# Mutations in a minibinder directed at an acyl carrier protein

The target was an acyl carrier protein from Actinomycetota.

Target sequence: MDRTEVFELIRDRLADILEVDASEISEAKSFSDDLQADSLALIELVEAIEEEVGERTVGFRIEDEDLEDLKTVRDAVDYVCARLG

Starting binder sequence: SIYEVIIARLEAERDVVVAKMRPLIAEENRLKARLKIAEANGGEEAEEVRAQIAEVEAQINVLIRQYWIVMRQMRPARAALEAEEAAEGGGNNN

Co-folded model of the target and the binder:
């Protein structure tokens, strides 16, 4: 998956989870401050990412300790892309 | 089947973890609102509230880790159930 595909995946799943329009989500948005996503919403997002990316890349996992560092949508996109290589 | 029993137990464990998280998330939100007020006042209270937020976040992170332990077991159990159902059906699903 290229970076654009990763962003679109994250944007679309996050929009579904938060029940907002996908147009409200951009890379600059903070999960907490801008999107008001709580820890359960972020867990659902991680689960969706692992499921969809895991179908293409066997064994893809987001490390539990890395979740605390993912503050913005950009952070999540960059993290996933770095794990894909 | 045995996989249905395993999945039901894992779902119950997941639900317990989520139920423990909800009051902590509510407390974190209340503390974050208090922090905004304390920071506007510039007092030592802001530092105390930040410490309380860090403690609540640490507890939430423990529960997040427990949640993922359950879900990492759930996925293969669900896959095994799907494989068992496919084998039992043998294409016989009418």
């Amino acid at each position: 998956m290229d970076r654009t595909e990763v962003f679109e995946l994250i944007r679309d799943r996050l929009a579904d989870i938060l029940e907002v329009d996908a147009s409200e989500i951009s890379e600059a948005k903070s999960f907490s401050d801008d999107l008001q996503a709580d820890s359960l919403a972020l867990i659902e997002l991680v689960e969706a990412i692992e499921e969809e990316v895991g179908e293409r890349t066997v064994g893809f996992r987001i490390e539990d300790e890395d979740l605390e560092d993912l503050k913005t949508v950009r952070d999540a996109v960059d993290y996933v892309c770095a794990r894909l290589g | 089947s045995i996989y249905e029993v395993i999945i039901a137990r894992l779902e119950a464990e997941r639900d317990v973890v989520v139920a423990k998280m909800r009051p902590l998330i509510a407390e974190e939100n209340r503390l974050k609102a208090r922090l905004k007020i304390a920071e506007a006042n510039g007092g030592e209270e802001a530092e105390e509230v930040r410490a309380q937020i860090a403690e609540v976040e640490a507890q939430i992170n423990v529960l997040i880790r427990q949640y993922w332990i359950v879900m990492r077991q759930m996925r293969p159990a669900r896959a095994a159930l799907e494989a068992e159902e496919a084998a039992e059906g043998g294409g016989n699903n009418n």

All structures were modelled, and every effect on binding was a prediction drawn from them, not a measurement.

(1) In the model, I25A appeared to leave the binder worse at binding the target. I25, on the binder's first helix, had rested against target D38 and L40, and with alanine there the binder could not be placed reliably. A methyl group was probably too small to cover this patch. The starting sequence remained the working design.

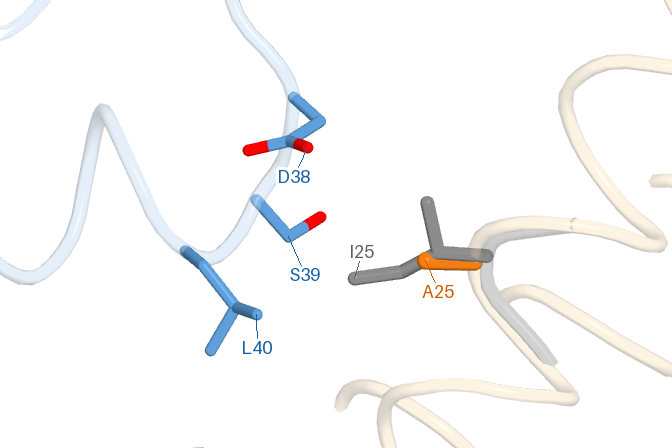
I25A overlaid on the earlier design's pose, with the old side chain in gray, the new one in orange and target D38, S39 and L40 in blue. Throughout, dashed lines are the polar contacts of just the one model drawn; only those that persist from model to model count as bonds in the text.

(2) After V18G, the predicted affinity for the target was lower. V18, also on the first helix, had lain against target L40, and the variant had no dependable binding mode. Glycine removed a nonpolar side chain and may also have destabilized the helix. Valine was kept.

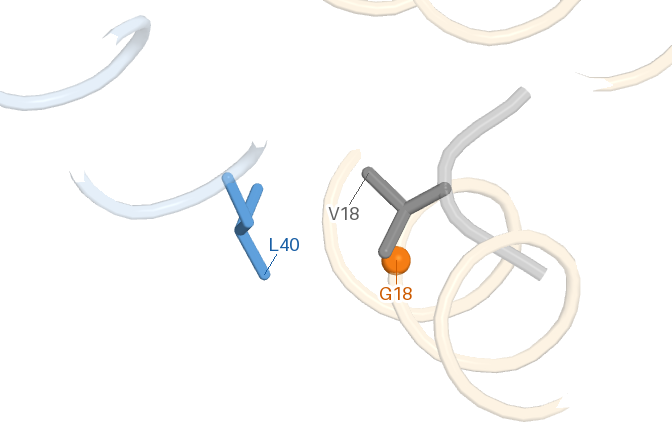
V18G with target L40.

(3) Within the binder, the Y67K mutation decreased its computed affinity for the target. From the second helix, Y67 had contacted target I43 and hydrogen-bonded to target E47, whereas the variant's placement was uncertain. Lysine could in principle pair with a glutamate, but presumably could not replace the ring's broad packing surface. The mutation was dropped.

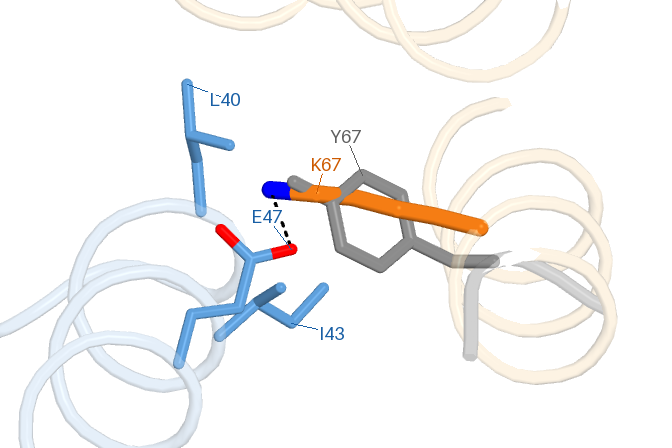
Y67K with target L40, I43 and E47.

(4) Weaker binding to the target was computed for I25Y. The isoleucine's contacts with target D38 and L40 gave way to a poorly defined complex. Tyrosine may have been too bulky or the wrong shape for this site, and it was not retained.

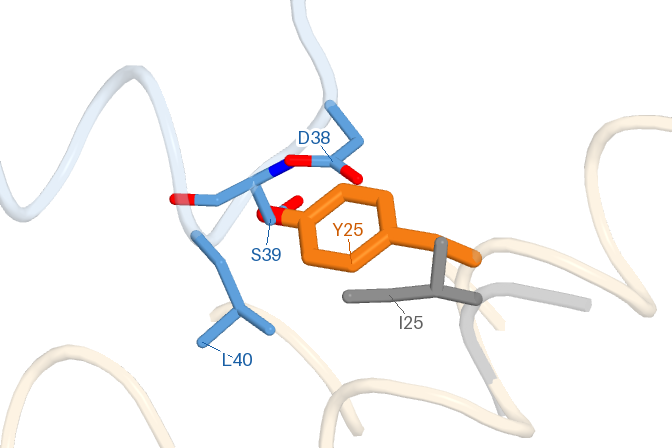
I25Y superimposed on the earlier design's pose, beside target D38, S39 and L40.

(5) The M21G variant was predicted to bind the target worse. M21 had reached from the first helix to target L40 and I43, and no convincing arrangement emerged without it. Lost hydrophobic contact, a more flexible helix or both could have been responsible. Methionine stayed.

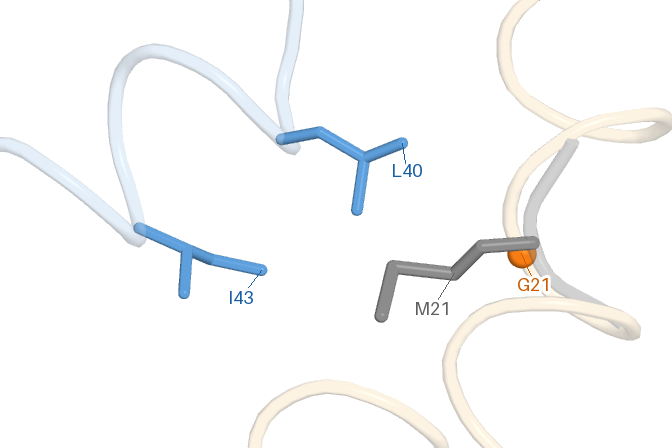
M21G placed on the earlier design's pose, with target L40 and I43.

(6) The modelled grip of the I25F variant on the target loosened. Isoleucine had fitted against target D38 and L40, but phenylalanine left the binder's position unresolved. This suggested that the difficulty in round 4 lay in the aromatic ring more than in its hydroxyl. The working design was still the starting sequence.

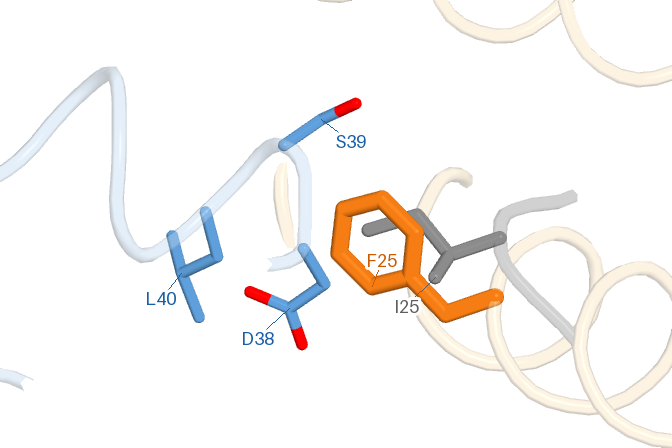
I25F with target D38, S39 and L40.

(7) In the model, R22K appeared to leave the binder no better or worse at binding the target. Both residues leaned on target L40 from the first helix, probably through the aliphatic stretch that arginine and lysine share. Arginine was retained.

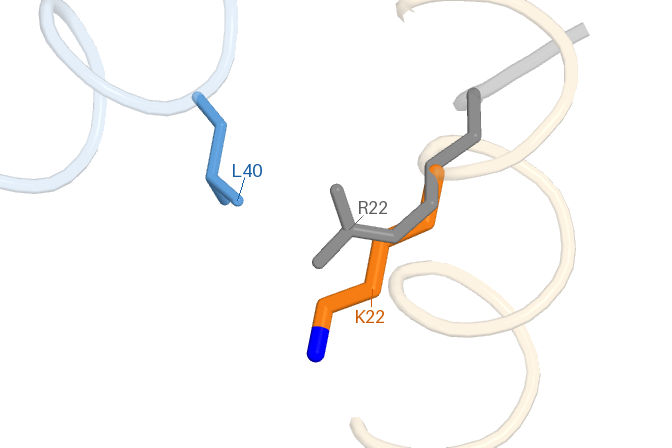
R22K beside target L40.

(8) After W68L, the predicted affinity for the target was higher. W68, on the second helix, had pressed against target I43, V46 and D64, while leucine only grazed target V46, D64 and L67. Elsewhere, however, binder M71 gained contact with target E47, and binder R72 formed a salt bridge with target E50 and met target R61. Removing the bulky indole may have let the neighbouring stretch of helix settle against the target. W68L entered the working design.

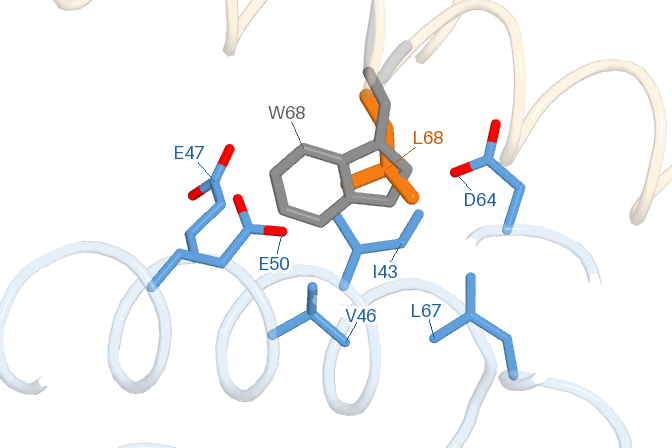
W68L with target I43, V46, E47, E50, D64 and L67.

(9) The I69V mutation did not appreciably alter the binder's computed affinity for the target. Neither residue at this second-helix position made lasting contact with the target, so the shorter side chain probably cost the interface nothing. It was not carried forward.

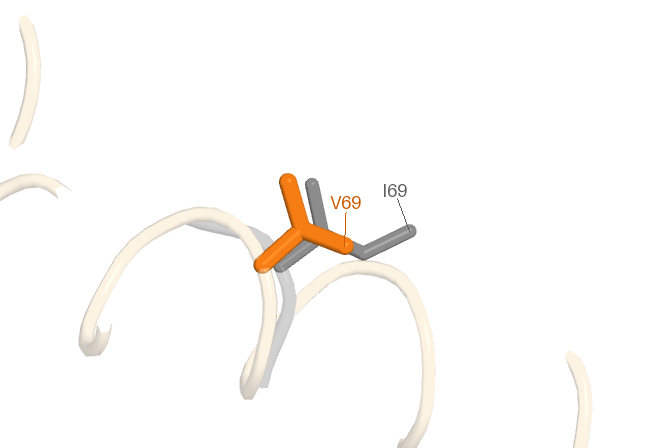
I69V, with no target residue near enough to be drawn.

(10) Essentially unaltered binding to the target was computed for K32D. The mutation reversed a charge on the first helix, but neither lysine nor aspartate engaged the target consistently, which likely explained the tolerance. Lysine was kept.

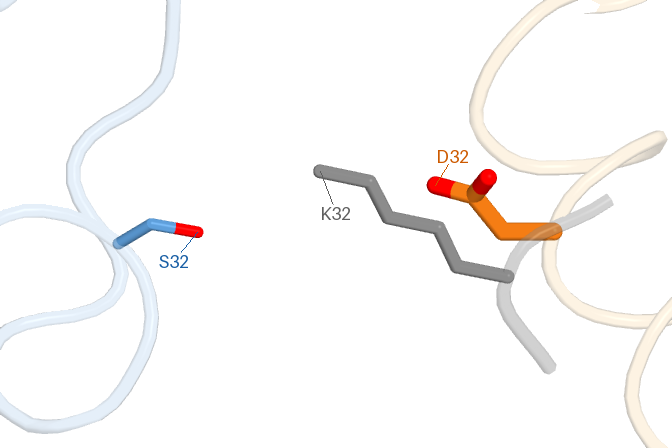
K32D in the binder, with S32 of the target.

(11) The I64Q variant was predicted to bind the target far better. In the working design, I64 on the second helix had touched target I43. Glutamine preserved that contact and added a hydrogen bond to the backbone of target S39. Binder L68 now sat against target I43 and V46, and binder Y67 met target E44 but lost its hydrogen bond to target E47. Binder M21 also parted from target I43, and binder R22 from target L40. The amide plausibly anchored a better register between the proteins, outweighing these losses. I64Q joined W68L in the working design.

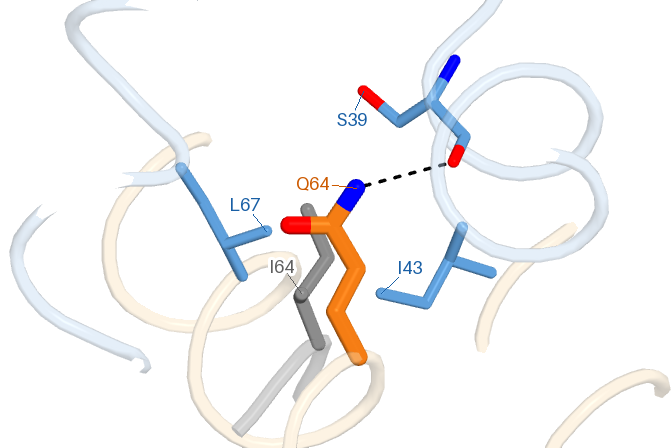
I64Q with target S39, I43 and L67.

(12) The modelled grip of the N61R variant on the target neither tightened nor loosened. Binder N61, on the second helix, had touched target E68 in the starting complex but had no persistent partner by this round. The longer, positively charged arginine found none either and was not adopted.

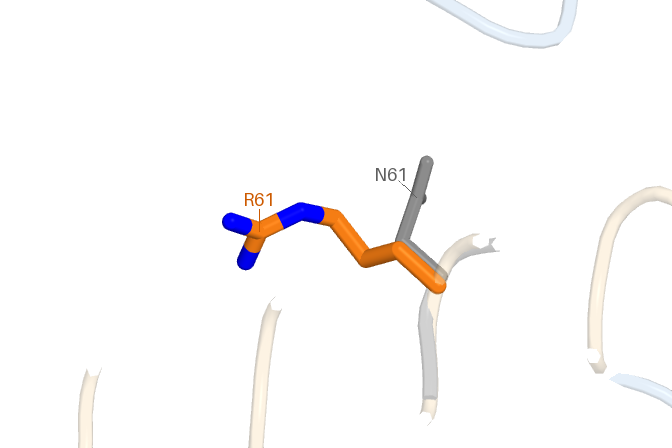
Binder mutation N61R, with no target residue within drawing range.

(13) In the model, Q64W appeared to leave the binder far worse at binding the target. Glutamine had bonded to the backbone of target S39 while lying against target I43, and tryptophan yielded no trustworthy complex. The large, rigid ring probably could not reproduce that bond and may have crowded the site. Glutamine stayed.

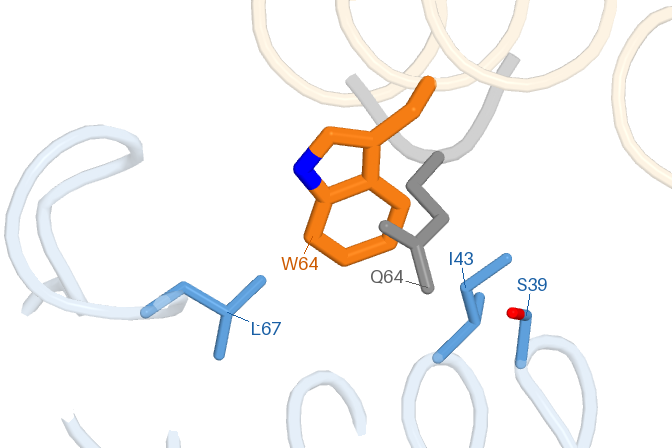
Q64W with target S39, I43 and L67.

(14) After A77T, the predicted affinity for the target was about the same. Neither alanine nor threonine at this second-helix position held a contact with the target, so the added hydroxyl and methyl groups apparently had little to act on. The working design was unchanged.

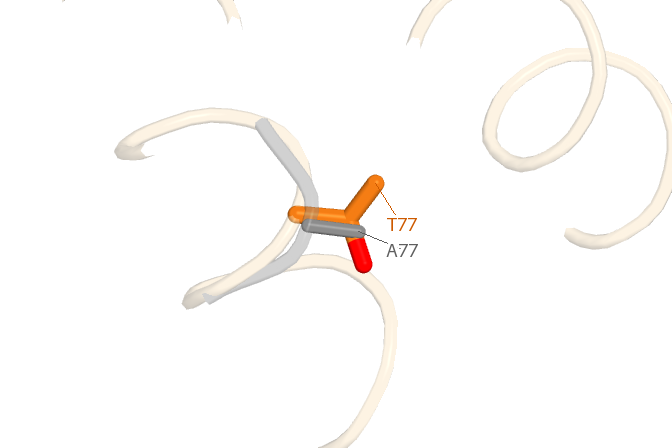
A77T, with no target residue close enough to show.

(15) Within the binder, R65K did not noticeably alter the computed affinity for the target. Arginine and lysine each rested against target D64 from the second helix. The exchange preserved a long, positive side chain beside an acidic one, which may have made it neutral. Arginine was kept.

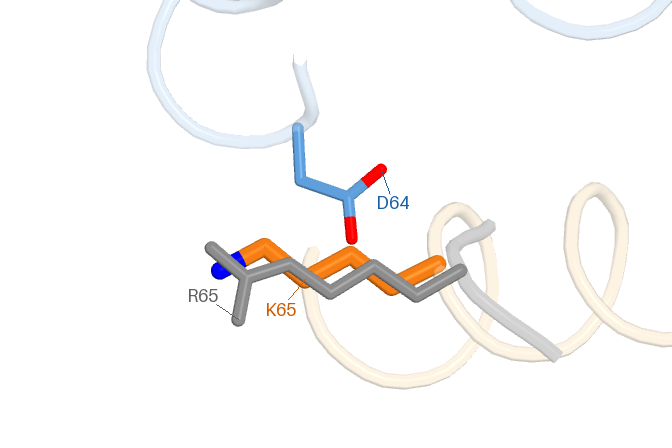
R65K beside target D64.

(16) Weaker binding to the target was computed for Q64A. Alanine still touched target I43, but the hydrogen bond to the backbone of target S39 disappeared, as did a contact between binder I25 and that serine. Together with round 11, this implied that nonpolar contact alone could not match the amide. The mutation was discarded.

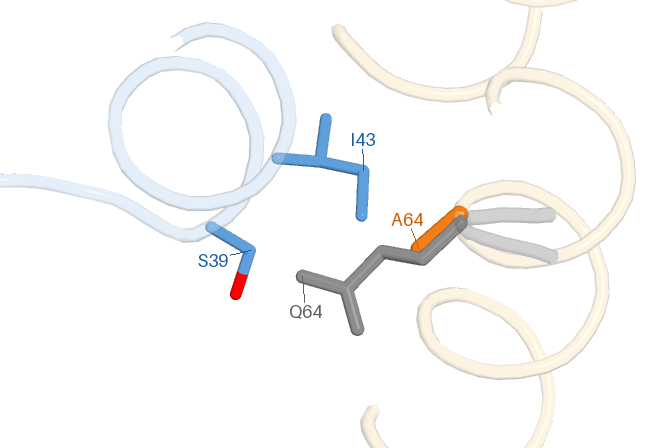
Q64A with target S39 and I43.

(17) The I25N variant was predicted to bind the target worse. Isoleucine had covered target D38, S39 and L40, whereas asparagine contacted only D38, to which it hydrogen-bonded. The new polar interaction seemingly did not repay the lost packing, particularly against the hydrophobic target L40. Isoleucine was retained.

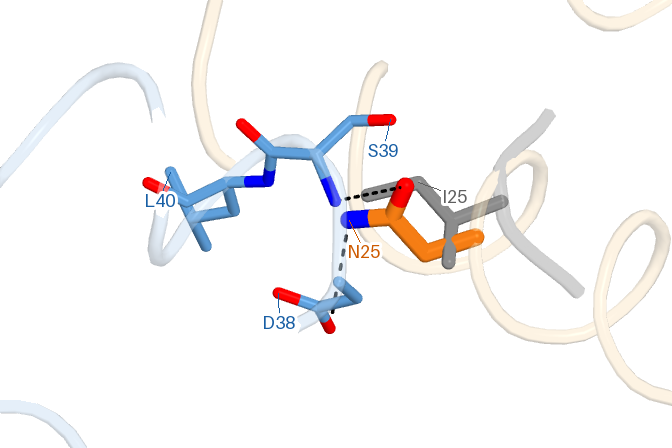
I25N with target D38, S39 and L40.

The best design overall carried W68L and I64Q. It was predicted to bind far better than the starting design, and its interface was modelled with confidence.

Final binder sequence: SIYEVIIARLEAERDVVVAKMRPLIAEENRLKARLKIAEANGGEEAEEVRAQIAEVEAQINVLQRQYLIVMRQMRPARAALEAEEAAEGGGNNN

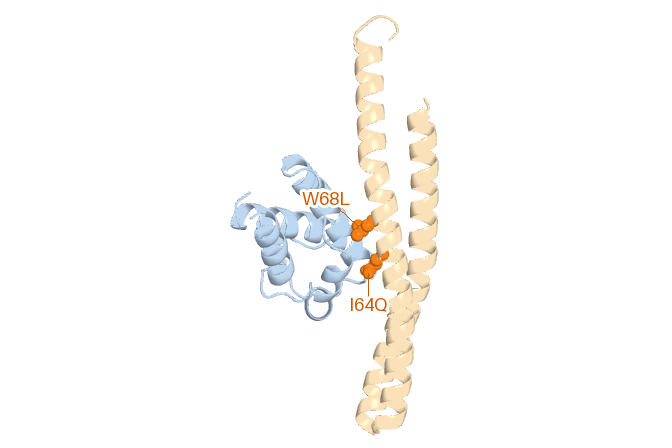
The whole final complex, with the target in pale blue, the binder in pale orange and the side chains that differ from the start as orange spheres.

Taken together, the predictions favored nonpolar cover for target L40, supplied by V18, M21 and I25 on the binder's first helix. Position 25 appeared to need a medium-sized aliphatic side chain, since isoleucine outperformed smaller, aromatic and polar replacements.

On the second helix, they favored glutamine at binder position 64, where it could hydrogen-bond to the backbone of target S39 while lying against target I43. Tyrosine was preferred to lysine at binder position 67, and in the final complex it spanned target I43, E44 and E47. Leucine was preferred to tryptophan at binder position 68, facing target I43, V46 and E47. Around this centre the binder met acidic target residues: R65 lay against D64, M71 against E47, and R75 against E50 and E51, while R72 formed a salt bridge with E50. Binder positions 71, 72 and 75 were never mutated, so their preferences remained untested.

The predictions argued against glycine at binder positions 18 and 21, aromatic bulk at 25, 64 and 68, and loss of the amide at 64. They were indifferent to lysine in place of arginine at 22 and 65, and to the mutations tried at 32, 61, 69 and 77, where the binder had no lasting contact with the target.